Designing a minibinder against a Pseudomonas DUF4952 protein

The target is a DUF4952 domain-containing protein from Pseudomonas, and the sequence shown may be just one domain of it. The binding site spans helices, strands and loops, mixing several positively charged side chains with nonpolar ones.

Target sequence: MSRRISKLLLAVACMFAGCAMAEPRCADFLAKLSDKPQFVEFLQCSQDLDAQGKPFVARYRVKGTDALAAERYLNHRFGLPMLRYICCGWDSTFYSYRDKKTRHWYLLGMGSEETPINTRKAWPQIEYFYLQVSLATEDP

Starting binder, 79 residues: MEIIDMEMSLKEFLEYLKREGMEPEPIWANPDRPPKINGFYVEDKKGNEYVAELDKPVNPDDPEDLSVILKIRLERVND

Computed backbone of the complex, before any changes:
Amino acid sequence: MSRRISKLLLAVACMFAGCAMAEPRCADFLAKLSDKPQFVEFLQCSQDLDAQGKPFVARYRVKGTDALAAERYLNHRFGLPMLRYICCGWDSTFYSYRDKKTRHWYLLGMGSEETPINTRKAWPQIEYFYLQVSLATEDP
Amino acid sequence: MEIIDMEMSLKEFLEYLKREGMEPEPIWANPDRPPKINGFYVEDKKGNEYVAELDKPVNPDDPEDLSVILKIRLERVND
Repeated sequence: MSRRISKLLLAVACMFAGCAMAEPRCADFLAKLSDKPQFVEFLQCSQDLDAQGKPFVARYRVKGTDALAAERYLNHRFGLPMLRYICCGWDSTFYSYRDKKTRHWYLLGMGSEETPINTRKAWPQIEYFYLQVSLATEDP
Repeated sequence: MEIIDMEMSLKEFLEYLKREGMEPEPIWANPDRPPKINGFYVEDKKGNEYVAELDKPVNPDDPEDLSVILKIRLERVND
């Protein structure tokens, strides 16, 4: 007798509780994915409605004095390739990282603004390097 | 002293580092399989720090890649 009532109550509770599915939100993705170093300063996260996939884009900066450590952190944790001096500035290739927990794909990049500084030893003379982590909102 | 440009195989470069008492840490070009290296963070016994940049990615576990001639830039990055 009680099992018939329990089946009905369970079905009703499931319908009201719902099976909520987490949706991606604009956030400090590096902090969610890792123990982000304090020298990696989160600036903002916003959605780029003009880019393919209308991604959430988290932006960061790092002082040039910390840029080598930031490169190490991103390579060790995520596999971001080392920066190269390419036509007027330092830039990594963009790297696609898959978070196995959420199965989301993140696109990571690190670079400087335009600078004549073309040696790593002189990176401390570059005021800031910038990091970008994006997550597309229009997956299949 | 500050920047050394070399042309040698990965095997020869690793032997050079060993003779100089330098310890390499690989920089992965693509950590997916098979892993390849496109650089090293390097430290010597005195605590000097360097970055080695390879002109192309190589798999250190592939004997054929160990023999590929690379252009290698070794730069000291600390004062």

All structures and binding effects here are computed, not measured. Each mutant is made from, and compared with, the best design so far, called the baseline. Substitutions are always in the binder.

Binder E25, on strand 2, forms a salt bridge with target R72. Does E25T favour or disfavour binding? It is predicted to disfavour binding. The mutant has no reliable pose, probably because short, neutral threonine cannot replace the charge pair.

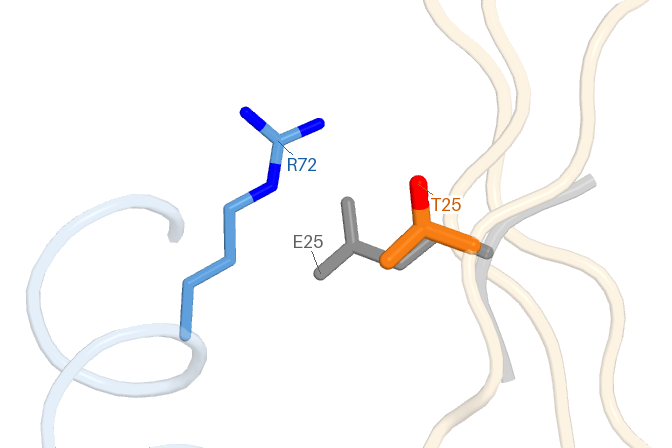
E25T beside target R72, with the old side chain gray, the new one orange and the target's residues blue. These views use one predicted model apiece and draw its polar contacts as dashes; the text goes by what most predictions agree on, which may be fewer bonds.

Binder E53, on strand 4, rests against target M82 and R84 and makes a salt bridge with the latter. Is it true that E53L binds more poorly than the baseline? Yes, predicted binding is weaker, and the pose is uncertain. Leucine could suit the methionine, but that apparently does not make up for the lost charge.

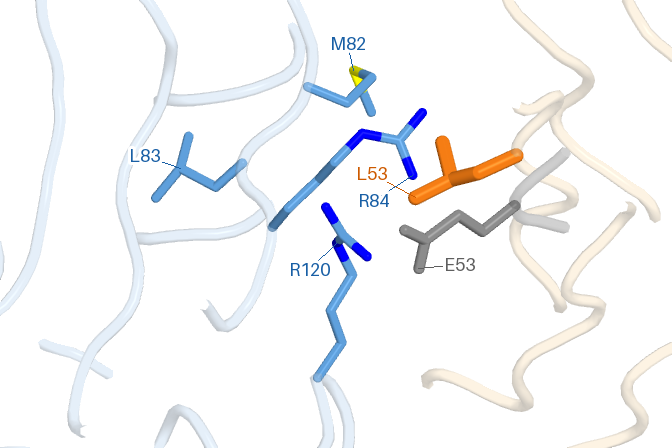
E53L with target M82, L83, R84 and R120.

On strand 5, binder E75 lies against target T119 and R120 and hydrogen-bonds to the backbone of R120 and K121. Does E75N tighten or loosen the modelled complex? It loosens it greatly, leaving no dependable arrangement. Asparagine is shorter and uncharged, so it probably cannot hold that backbone as the carboxylate does.

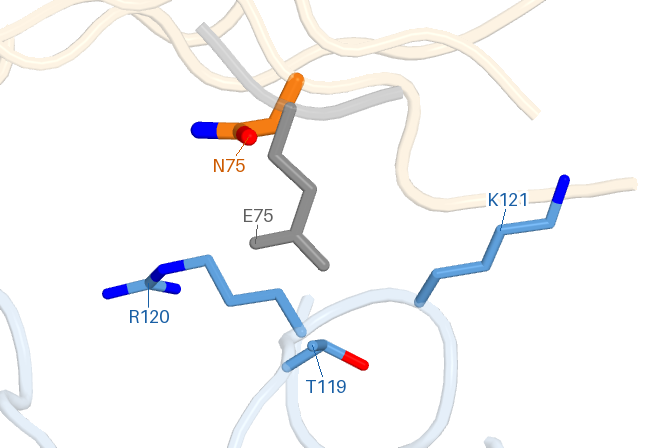
E75N with target T119, R120 and K121.

E53W puts a large aromatic group in place of the glutamate that meets target M82 and R84. Is this mutant expected to keep, gain or lose binding? A large loss is expected. No convincing pose emerges, and bulk may compound the cost of the missing salt bridge.

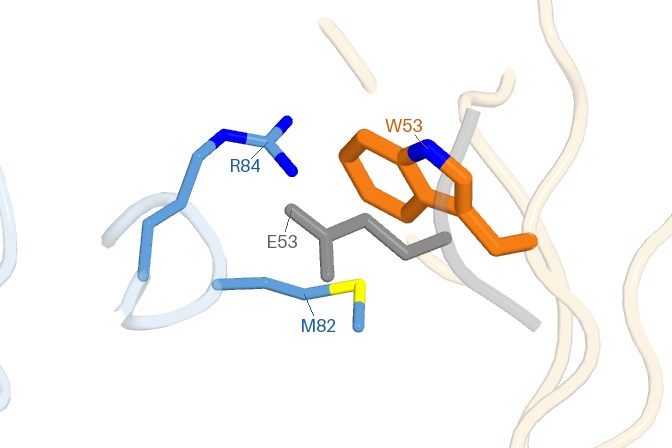
E53W with target M82 and R84.

Binder D32, in a loop, only grazes target Y95. Is D32W favourable or unfavourable for binding? The prediction is unfavourable, and the binder cannot be placed with confidence. So slight a contact does not explain the loss, though the loop's own shape might depend on aspartate.

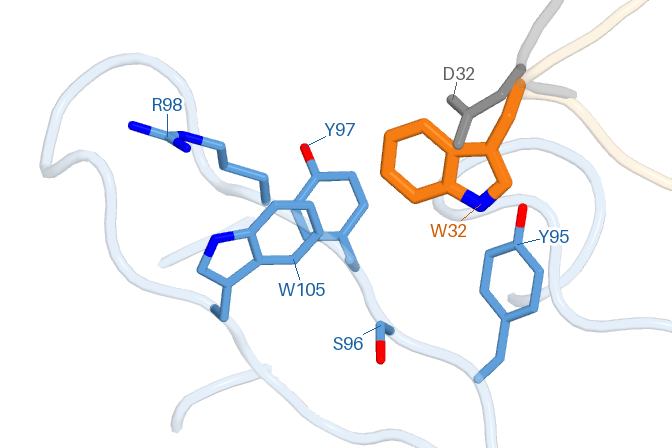
D32W with target Y95, S96, Y97, R98 and W105.

E25H replaces the acidic partner of target R72 with histidine. Would this mutant bind more poorly than the baseline? Yes, far more poorly in the prediction, with no trustworthy pose. Neither histidine nor threonine is negative, which suggests that charge matters here.

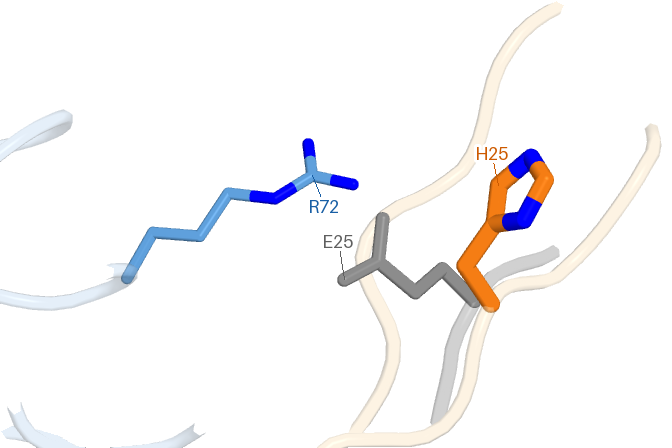
E25H beside target R72.

Binder L54, on strand 4, hydrogen-bonds through its backbone to target R84. In the model, does L54F tighten or loosen the complex? Neither: it fares about the same, and the substitution is not kept. Phenylalanine makes no lasting target contact, while binder E25 and P26 gain hydrogen bonds to target H76, so losses and gains may cancel.

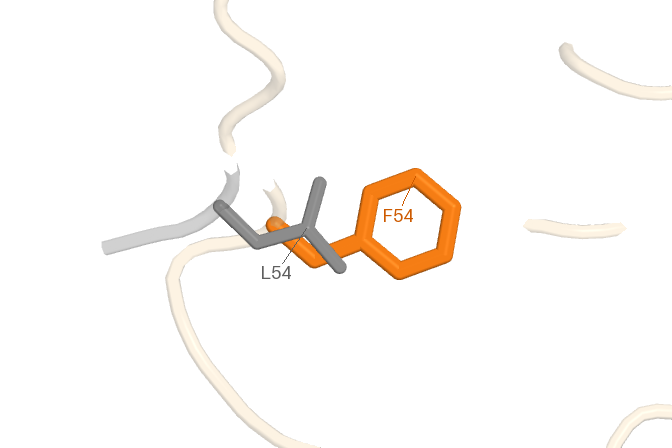
L54F, with no target residue near enough to be drawn.

Binder N38, on strand 3, leans on target M82. Should N38E keep, gain or lose binding? It is predicted to gain, and becomes the baseline. The glutamate contacts target P81 and M82, hydrogen-bonds to the M82 backbone and forms a salt bridge with R84. Its extra reach and charge probably let it engage backbone and arginine together.

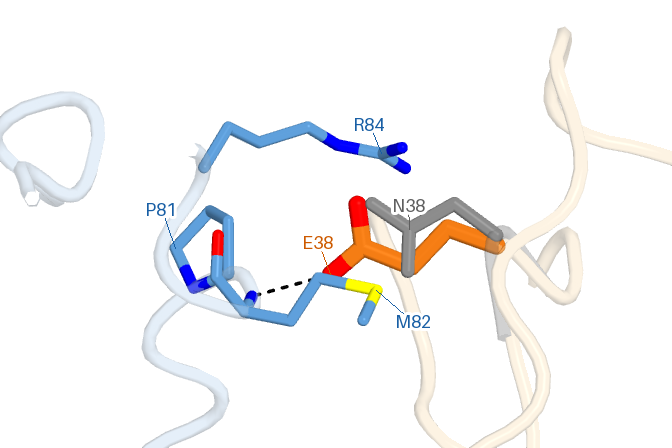
N38E with target P81, M82 and R84.

Binder V77, in a loop, nestles against target L68 and R120. Does V77D help or hinder binding? It is predicted to hinder it severely, and no reliable pose is found. Despite the nearby positive charge, this spot seems to need nonpolar contact with the leucine and the arginine's hydrocarbon stem.

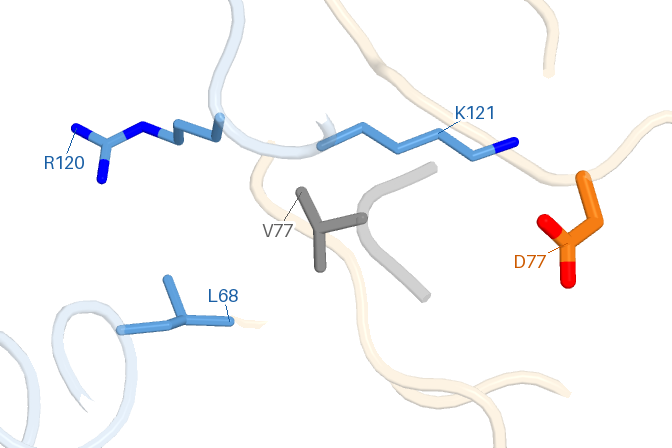
V77D laid onto the earlier design's pose, with target L68, R120 and K121.

E53K reverses the charge of the residue that touches target M82 and pairs with R84. Is it true that binding weakens? Yes, computed binding drops sharply, with no settled pose. Lysine probably repels the arginine, and all three replacements tried here point to a need for the acid.

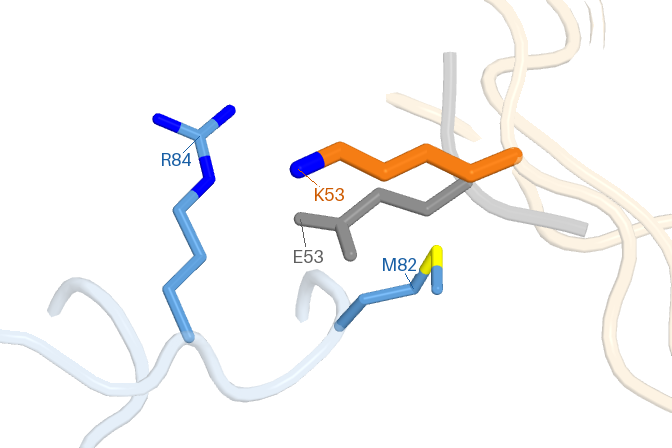
E53K with target M82 and R84.

Binder A29, on strand 2, just brushes target G79 and P81. Is the modelled complex tighter or looser with A29Y? It is much tighter, and A29Y joins N38E in the baseline. Tyrosine lies against target P81, binder P31 shifts from target G79 to P81, and binder N30 gains contact with G79 and a hydrogen bond to its backbone. Aromatic rings pair well with proline, which may explain the gain, along with the adjusted loop contacts.

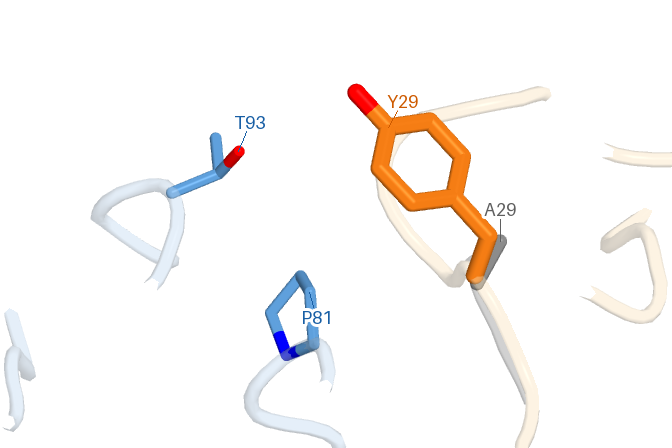
A29Y with target P81 and T93.

Binder W28, on strand 2, bonds through its backbone to target N75, while binder N78, in a loop, hardly reaches target K121. Are W28K and N78S together expected to keep, gain or lose binding? A gain is expected, and both are carried forward. Lysine keeps the backbone bond, lies along target N75 and adds hydrogen bonds to the backbone of N75 and H76. Binder S78 remains peripheral, and binder N30 loses its contacts with target G79. Lysine may cap the carbonyls at the end of the target helix, but neither substitution is tested alone.

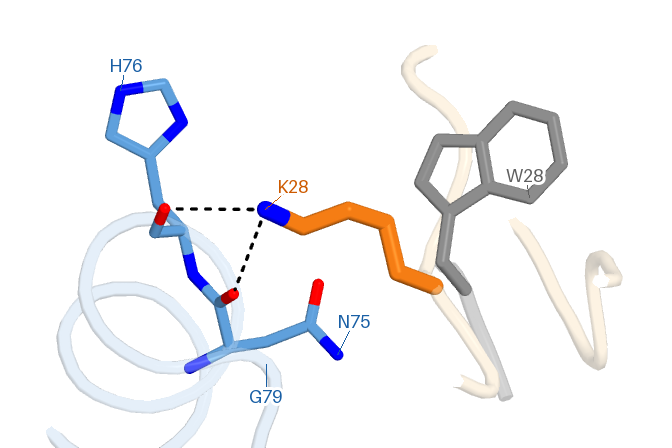
W28K with target N75, H76 and G79.

Binder Y29 sits against target P81, and binder R33, in a loop, skims target Y95. Does combining Y29G and R33G favour or disfavour binding? It strongly disfavours predicted binding. Neither glycine holds a target contact, and binder K28 loses its side-chain bonds, although binder E25 gains a hydrogen bond to target H76. Lost packing and a floppier backbone could both contribute, and the two substitutions cannot be separated.

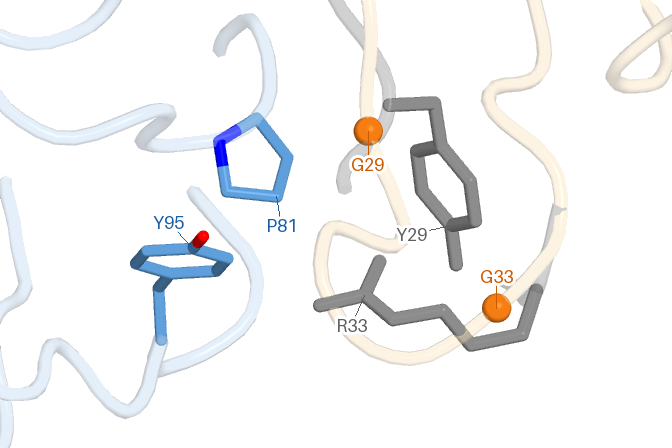
Y29G and R33G with target P81 and Y95.

Binder V51, on strand 4, presses against target R120. Does the V51I mutant bind more poorly than the baseline? Yes, predicted binding is far weaker. Isoleucine still touches the arginine, but binder K28 loses its side-chain hold on target N75 and H76. The local contacts do not explain this, though the extra methyl group might nudge the binder out of position.

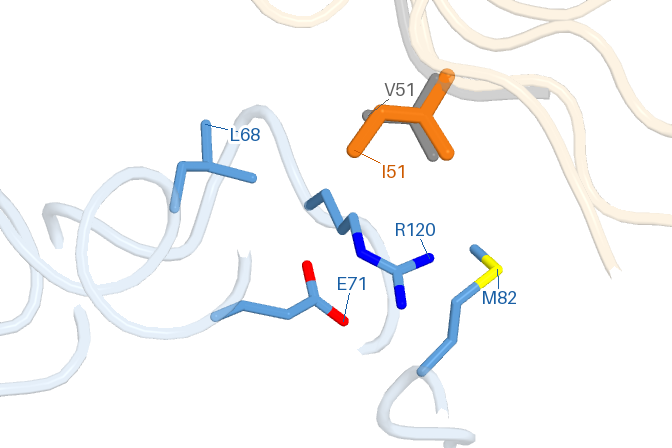
V51I with target L68, E71, M82 and R120.

Binder Y41, on strand 3, hydrogen-bonds to target E71 and the backbone of R72, and also rests on R72. Does Y41R tighten or loosen the computed complex? It loosens it markedly. The new arginine still touches target R72, bringing like charges together. Binder E25 loses its salt bridge and binder K28 some contacts with target N75, while binder E53 gains a bridge to target R120. Repulsion and lost hydrogen bonds probably outweigh that gain.

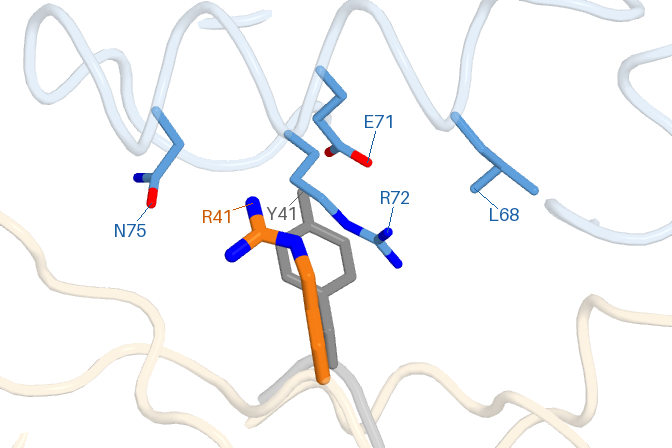
Y41R with target L68, E71, R72 and N75.

V51R exchanges the valine lying against target R120 for arginine. Is binding likely to be kept, gained or lost? A large loss is predicted, with no credible pose. Like charges may repel, but the isoleucine result suggests that size alone can be a problem here.

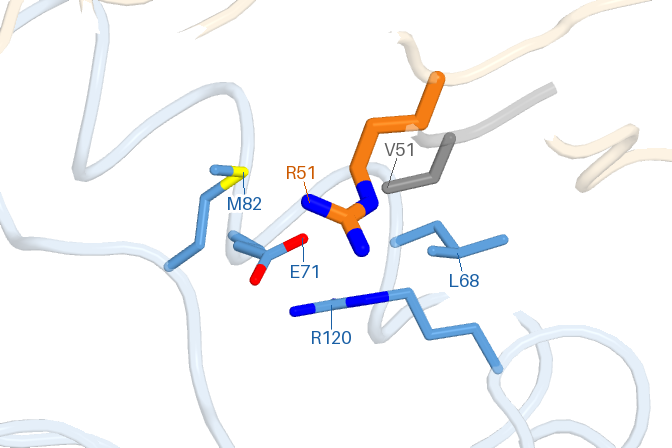
V51R with target L68, E71, M82 and R120.

Binder E2, in a loop, forms a salt bridge with target K121, and binder K28 bonds to target N75 and H76. Do E2V and K28L together favour or disfavour binding? They are predicted to disfavour it. Valine has no stable contact, and leucine retains only the backbone bond to target N75. Binder M1 now touches target K121, and binder R76 no longer sits near that like charge. These changes apparently fail to offset the lost polar contacts, though either substitution could be responsible.

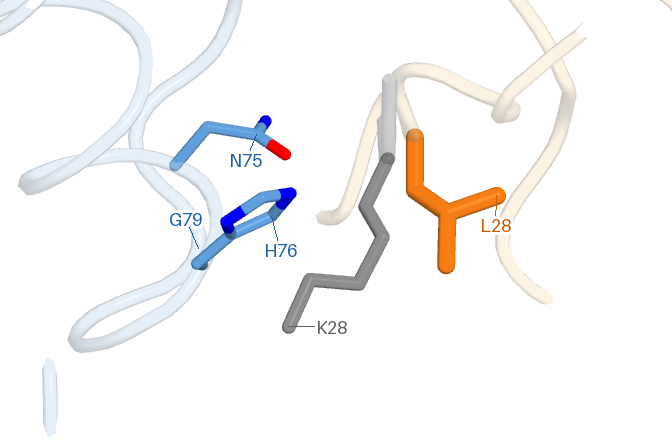
K28L with target N75, H76 and G79.

K28N changes the lysine bonded to target N75 and H76, while S78N restores asparagine where serine scarcely meets target K121. Is it true that this double mutant binds more poorly? Yes, much more poorly in the model. Binder N28 keeps only the backbone bond, and N78 stays marginal. Binder P31 slips from target P81 to G79, and binder Y41 loses its bond to the backbone of target R72. Asparagine may be too short to stand in for lysine, although the paired substitution leaves the cause open.

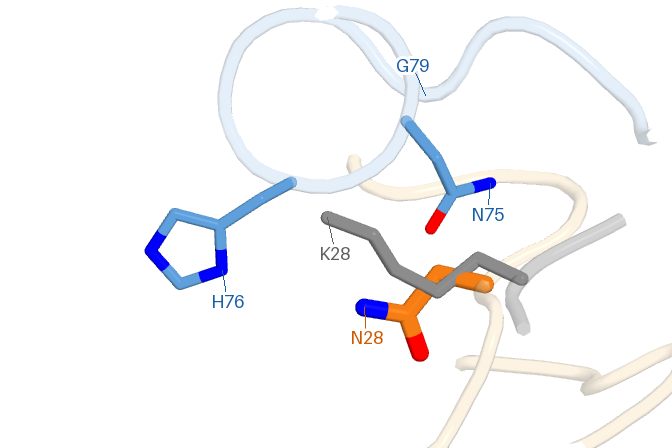
K28N with target N75, H76 and G79.

The best design overall carries W28K, A29Y, N38E and N78S. It is predicted to bind far better than the starting binder, and its interface is modelled with confidence.

Final sequence: MEIIDMEMSLKEFLEYLKREGMEPEPIKYNPDRPPKIEGFYVEDKKGNEYVAELDKPVNPDDPEDLSVILKIRLERVSD

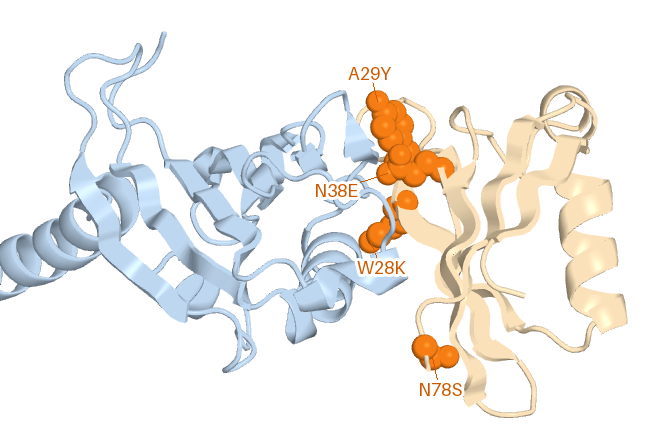
The whole final complex, with the target pale blue, the binder pale orange and the side chains that differ from the start as orange spheres.

Against this target, the predictions favour a binder with well-placed glutamates: E25 facing target R72, E38 and E53 facing target R84, and E75 holding the target backbone at R120 and K121. They also favour tyrosine at binder position 29, against target P81, and at 41, beside target E71 and R72. Small, nonpolar valines suit binder positions 51 and 77, around target R120. Lysine at binder position 28 appears to suit the target backbone at N75 and H76, though the evidence comes only from paired substitutions. The predictions argue against removing those acids, placing positive charge at binder positions 41 or 53, enlarging 51, putting an acid at 77 or tryptophan at 32, and changing both 29 and 33 to glycine.